Minibinder variants against a Nocardioides ClpX-type ZB domain-containing protein

The starting design was an 81-residue minibinder that laid its sheet across a ClpX-type ZB domain-containing protein from Nocardioides and paired its fifth strand with the target's N-terminal strand.

Target sequence: MRRLVVDSKLENKICSFCGRPGSRRNRLAGGLGAMICFECLEWYYEDSRSSARVAKRTRPVWDEMTDTELLAKLPLIVKSAEQNQAFVIDWIGLIRARKISWAQIGSVLGVSRQAAWERFAAHHRGDDTPAKAGS

Starting design: GWEIKERFNKYFKAYDLADVDVRKGKEIWVFARATFSKDGKSNYVDGNIILEGKIYSFTAEPIKNLKEALKAIEEAIEIVQ

Modelled complex:
Amino acid sequence: MRRLVVDSKLENKICSFCGRPGSRRNRLAGGLGAMICFECLEWYYEDSRSSARVAKRTRPVWDEMTDTELLAKLPLIVKSAEQNQAFVIDWIGLIRARKISWAQIGSVLGVSRQAAWERFAAHHRGDDTPAKAGS
Amino acid sequence: GWEIKERFNKYFKAYDLADVDVRKGKEIWVFARATFSKDGKSNYVDGNIILEGKIYSFTAEPIKNLKEALKAIEEAIEIVQ
């Protein structure tokens, strides 16, 4: 009767707010690199409308965490950072697919064309040659 | 043992679950949530097992209560090992 699924795929996403894995049951919505599940979205929406919660400032969330909880969340925080970095790489891929040059990418990031190419081109298959960085 | 924190909103009651245990000489860390919707139609446990730095995600549904959620987590740990 109970269905149990265990998955270790690196491409699995987690909610950036609660760490729970994305699934059919726990759908995630994306932003500028962060992911949020519907339960977190509803909780923060409800919290934002509570006059009592707004008036009562909360202490840092870690003050009430045990050592076990703190340590168990560390790998999830690392995973969340990796999710964001992967999104930056994918986003640059979308930009390059529109034939936007490395010079324009560099300009918007406040770095040289070469610096942008060196940082991101290796993540896009076969694009290692500096001669193409100006395209 | 299990560290358990309750959460509520108008849509669900949930239990945040954390544990560390040593099995076969290695630490296993768990962070999970058992969720029970107020309409009774979405009752499940999900979360992450961390072993040797790797994250193993799991989901189990349906569950009837917290006891079943903890049992499902134990089953997930057995699979990971």

The binder's Ser57, Thr59 and Glu61 made backbone hydrogen bonds with target Asp7, Val5 and Arg3, while its helix covered target Arg2, Leu4 and Val6. Strand 4 met the target loop bearing Arg20 and Arg25. Other parts of the binder reached two helical patches on the target, one around Glu39 and Glu42, the other from Thr68 to Lys79. All structures and binding effects described here were computed, not measured.

Step 1. Y11Q+E68H was predicted to impair binding and was dropped. Loop residue Tyr11 had rested against target Glu42, whereas Gln11 hydrogen-bonded to target Trp43 and Tyr44. In the helix, His68 gave up a salt bridge to target Arg2, and binder Glu3 also lost its hydrogen bonds. The cost could not be assigned to either swap alone.

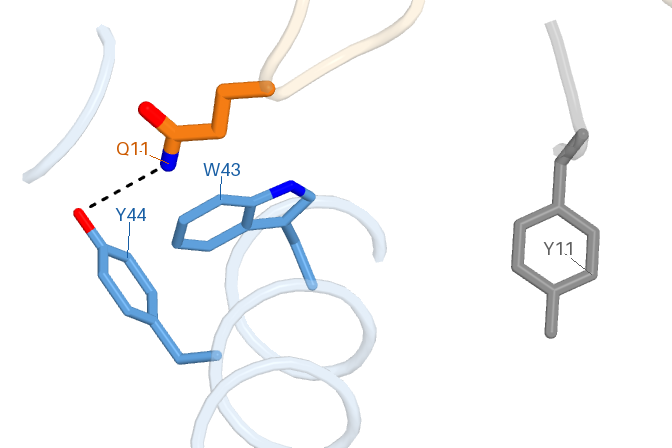
Y11Q near target Trp43 and Tyr44, with the old binder laid onto the new pose, the old side chain gray, the new one orange and target residues blue. Here and below, any dashes link polar atoms that lie close in one sampled model; the discussion ignores those that don't recur across predictions.

Step 2. S57A left predicted binding about the same, and serine stayed. Both residues touched target Pro21 and paired with target Asp7 from strand 5. That pairing used the backbone, which probably made the hydroxyl dispensable.

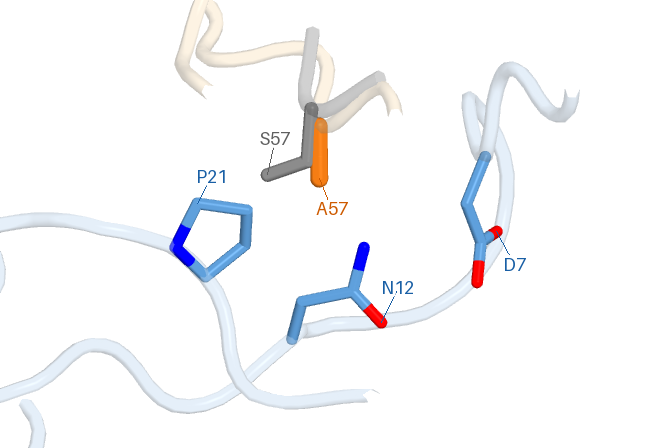
S57A with target Asp7, Asn12 and Pro21.

Step 3. With K5H+R33Y the modelled interaction hardly changed, and neither swap was kept. His5 in strand 1 lost lysine's bonds to target Glu64 and Glu69. In strand 3, Tyr33 removed a positive charge beside target Arg20 and hydrogen-bonded to the backbone of target Cys18. A loss and a gain may have cancelled.

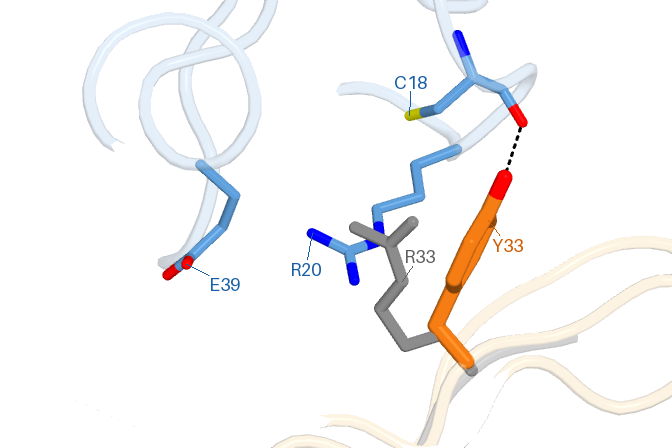
R33Y beside target Cys18, Arg20 and Glu39.

Step 4. E68K was expected to bind about as well as the working design and was set aside. Reversing this helix charge removed the salt bridge to target Arg2, leaving Lys68 without a lasting partner. The bridge seemed expendable, perhaps because binder Glu75 also paired with that arginine.

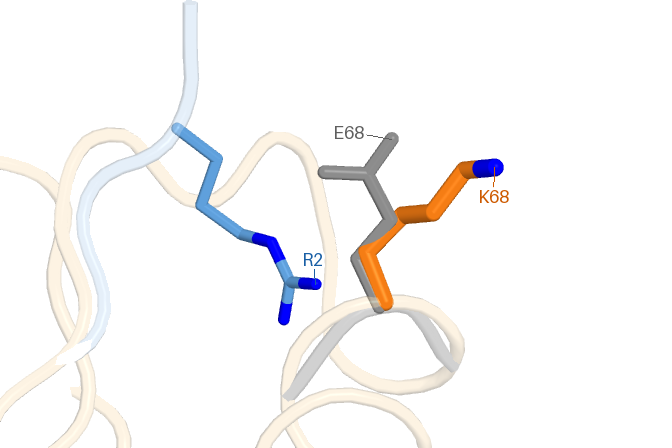
E68K and target Arg2.

Step 5. N48V weakened the modelled interaction, so asparagine remained in strand 4. Valine still touched target Leu76 but could not replace the amide's hydrogen bond to the backbone of target Gly19. Binder Tyr44 and Asp46 also lost contacts with that loop, suggesting that Asn48 helped seat the strand against it.

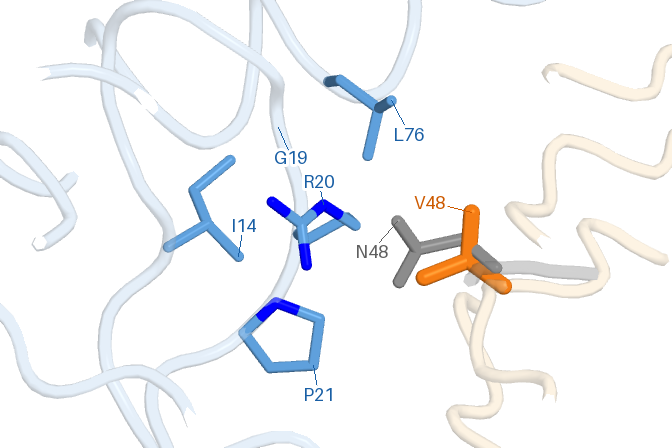
N48V among target Ile14, Gly19, Arg20, Pro21 and Leu76.

Step 6. F12R was predicted to improve binding and entered the working design. In strand 2, Phe12 had simply leaned on target Glu39. Arg12 formed salt bridges with target Glu39 and Glu42 and lay against Trp43, while binder Asn9 gained a hydrogen bond to the same Glu42. A long, positive side chain apparently suited this acidic helix face better than a nonpolar ring.

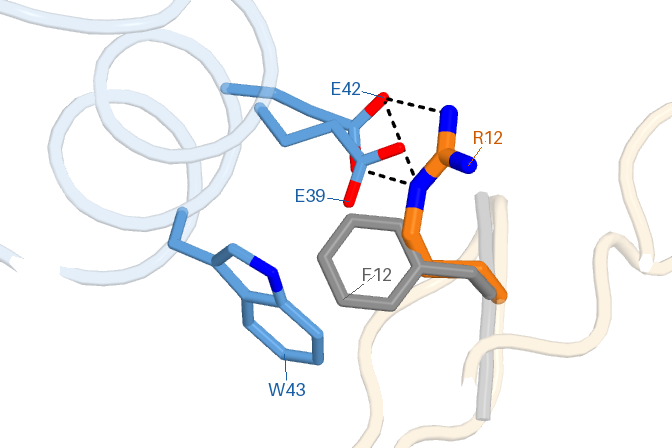
F12R facing target Glu39, Glu42 and Trp43.

Step 7. A60I made no clear difference to predicted binding and was not retained. The larger strand 5 side chain met the same target residues as alanine, Arg2 and Leu4, so its extra bulk found no new partner.

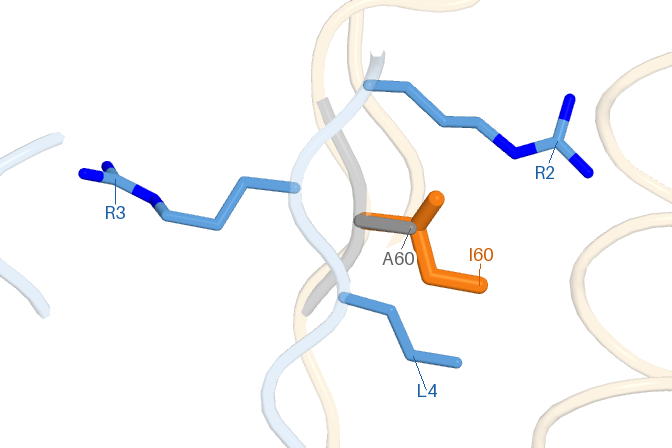
A60I alongside target Arg2, Arg3 and Leu4.

Step 8. The Y56H variant was expected to be a stronger binder and became the working design. Tyr56 in strand 5 had only rested on target Ser8. Histidine preserved that contact and added a hydrogen bond to the serine, plausibly securing the end of the paired strands.

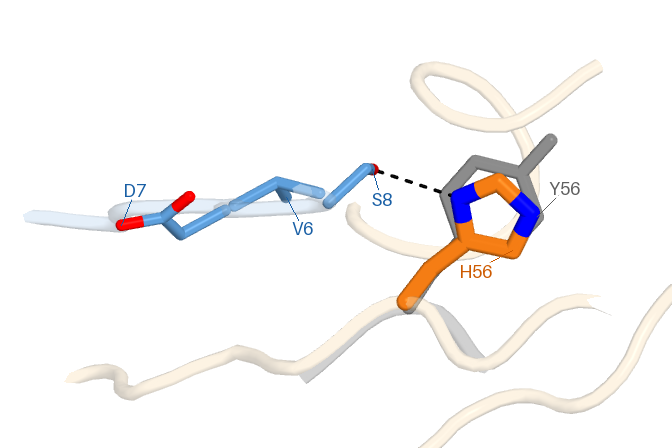
Y56H next to target Val6, Asp7 and Ser8.

Step 9. S42T left the modelled interaction about as strong as before and was not adopted. This loop position exchanged a hydrogen bond to target Arg25 for simple packing against it, apparently an even trade.

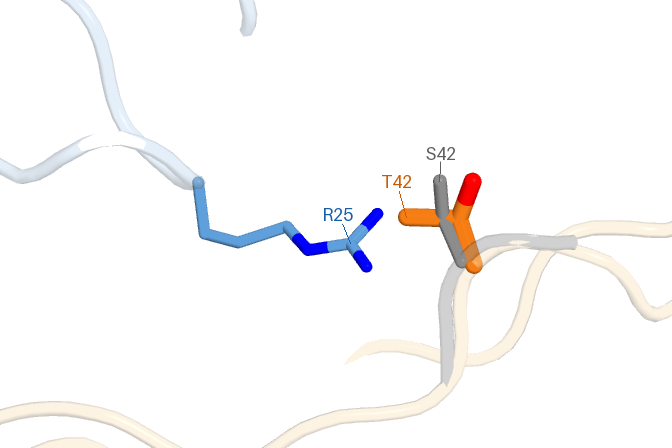
S42T near target Arg25.

Step 10. F31A+E68D strengthened the modelled interaction, and both swaps were carried forward. Phe31 in strand 3 had pressed against target Lys73 and Leu76, whereas alanine only grazed that helix, and binder Ala18 now reached target Glu69. In the binder's helix, Asp68 restored a salt bridge to target Arg2, which Glu68 by then scarcely reached. Removing the ring may have let the sheet settle, but neither swap was tested alone.

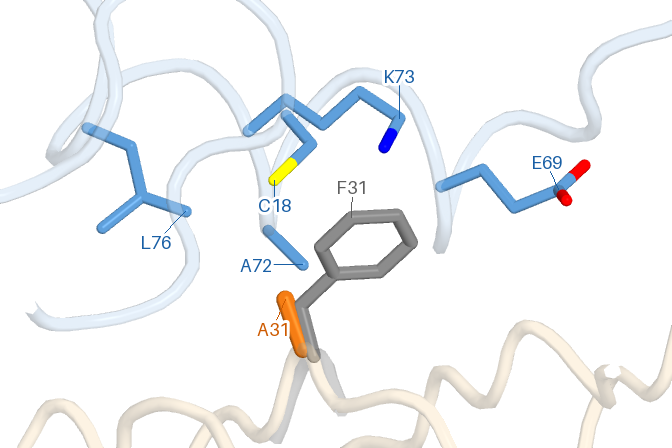
F31A with target Cys18, Glu69, Ala72, Lys73 and Leu76.

Step 11. Y11F+R12K had little effect on predicted binding, and the working design stood. In the loop, Phe11 kept tyrosine's contact with target Glu46 but not Glu42. Lys12 also let go of target Glu42, yet still bridged to Glu39 and touched Trp43. A positive charge reaching this patch may have been the main requirement.

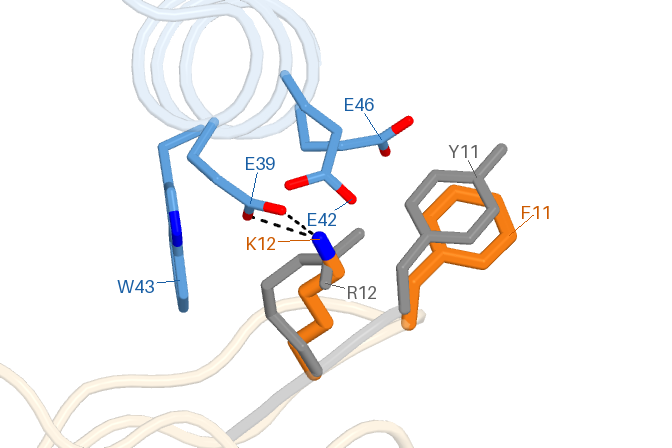
Y11F+R12K opposite target Glu39, Glu42, Trp43 and Glu46.

Step 12. D46S was predicted to be roughly neutral and was not kept. Serine in strand 4 lost aspartate's salt bridge to target Arg20 and most of its contact with target Pro21. Binder Glu3 regained hydrogen bonds to target Thr66 and Thr68, which may have compensated.

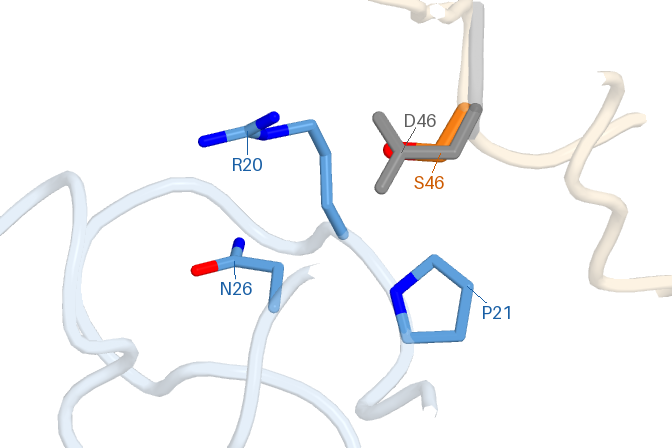
D46S by target Arg20, Pro21 and Asn26.

Step 13. After F8E the modelled interaction was much the same, and phenylalanine stayed. Phe8 in strand 1 had only brushed target Trp43, and Glu8 bonded to target Arg53 through its backbone. Neither side chain seemed to contribute much.

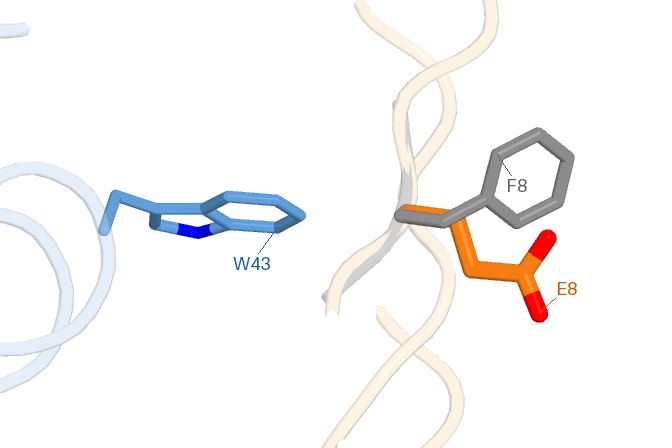
F8E and target Trp43.

Step 14. The F58I+E61R variant was expected to be a much weaker binder and was discarded. Both swaps lay in strand 5. Ile58 lost the ring's packing against target Leu4 and Val6, while Arg61 lost the backbone bond to target Arg3 and the salt bridge to Arg25. Binder His56 and Thr59 lost hydrogen bonds too. Poorer packing, charge repulsion or both probably loosened the strand pairing.

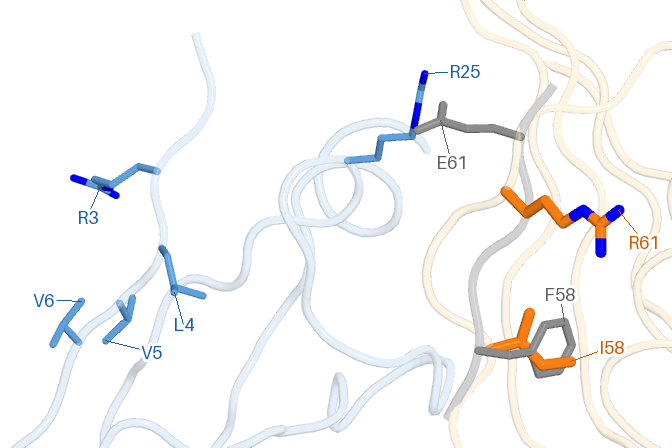
F58I+E61R with target Arg3, Leu4, Val5, Val6 and Arg25.

Step 15. E61W+A76F was predicted to impair binding severely and was rejected. Trp61 kept the backbone bond and spread over target Arg3, Val5 and Arg25, but could form no salt bridge. In the helix, Phe76 reached target Val6 as well as Leu4, which alanine had already touched. The missing charge or crowding by the rings may have outweighed the added contact.

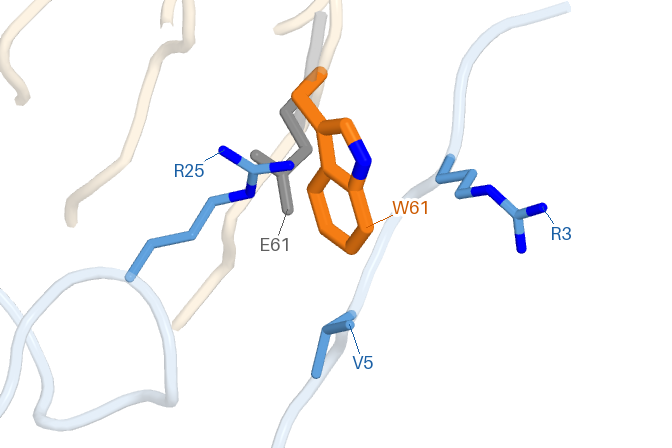
E61W against target Arg3, Val5 and Arg25.

Step 16. S42Q left expected binding essentially unchanged and was passed over. The longer loop residue lost serine's hydrogen bond and hardly reached target Arg25. As with threonine, the bond appeared to matter little.

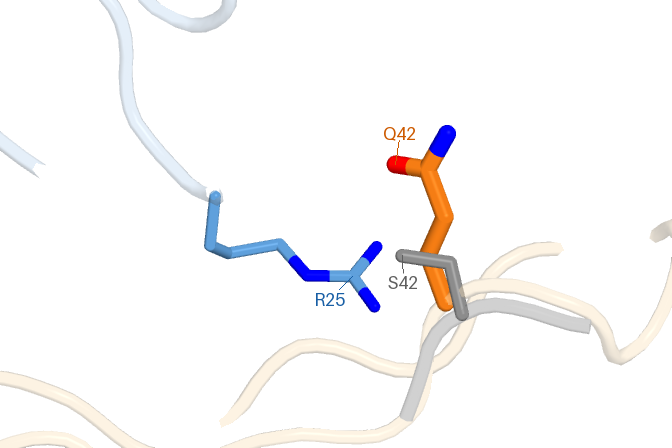
S42Q beside target Arg25.

Step 17. With G47Y the modelled interaction became far weaker, so glycine remained in strand 4. Gly47 had made only glancing contact with target Pro21, and tyrosine did no more with target Val5. However, binder His56 lost hold of target Ser8 and binder Phe58 picked up new contacts, suggesting that the bulky ring disturbed neighbouring strand 5.

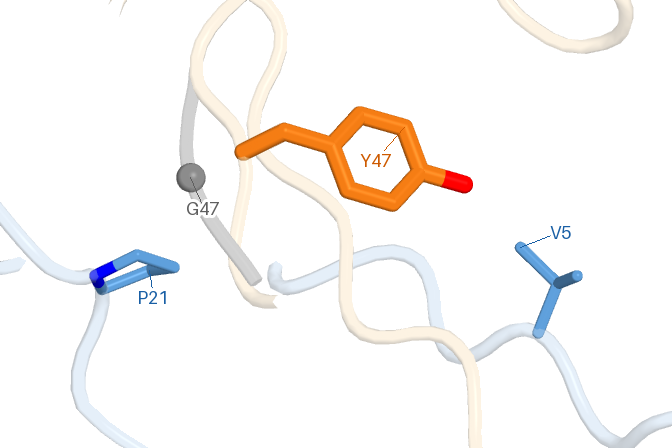
G47Y near target Val5 and Pro21.

Step 18. K5R+D19R was predicted neither to improve nor to impair binding and was left out. Arg5 in strand 1 kept the salt bridge to target Glu69 and replaced a hydrogen bond to the backbone of target Glu64 with a bridge to its side chain. Position 19 in strand 2 only skimmed target Thr68 with either charge.

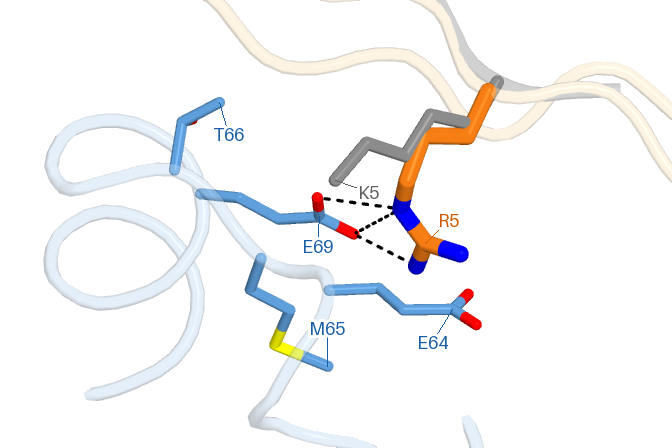
K5R with target Glu64, Met65, Thr66 and Glu69.

Step 19. E61L was expected to give a weaker binder, and glutamate was retained. Leucine preserved the strand 5 backbone bond to target Arg3 but merely touched Arg25, and binder Asn9 and Arg12 lost contacts with the acidic helix. This single swap suggested that the negative charge mattered, consistent with both paired swaps involving this position.

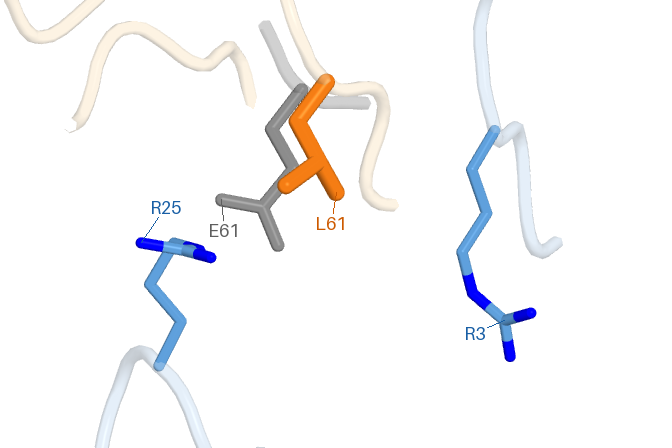
E61L alongside target Arg3 and Arg25.

The best design overall was the one from step 10, carrying F12R+F31A+Y56H+E68D. It was predicted to bind far better than the start, with a confidently modelled interface.

Final design: GWEIKERFNKYRKAYDLADVDVRKGKEIWVAARATFSKDGKSNYVDGNIILEGKIHSFTAEPIKNLKDALKAIEEAIEIVQ

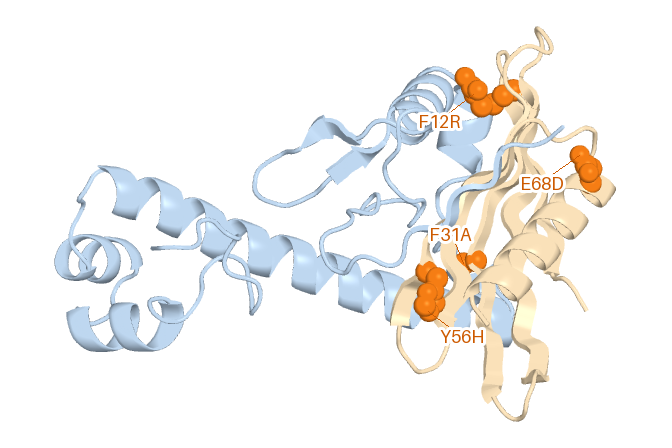
The whole final complex, with the target pale blue, the binder pale orange and the side chains that differ from the start as orange spheres.

The predictions favored a binder whose fifth strand stayed paired with the target's N-terminal strand, supported by histidine at 56 for target Ser8, an acid at 61 for target Arg25 and probably an aromatic ring at 58 over target Leu4 and Val6. They also favored a long, positive side chain at 12 against the target's acidic helix, and asparagine at 48 to bond with the backbone of target Gly19. A small residue at 31 and aspartate at 68 were favored as a pair. Binder positions 8, 42, 46, 57 and 60 tolerated the swaps tried. The changes to avoid, by these predictions, were bulk at Gly47, a nonpolar replacement for Asn48 and any loss of the negative charge at Glu61.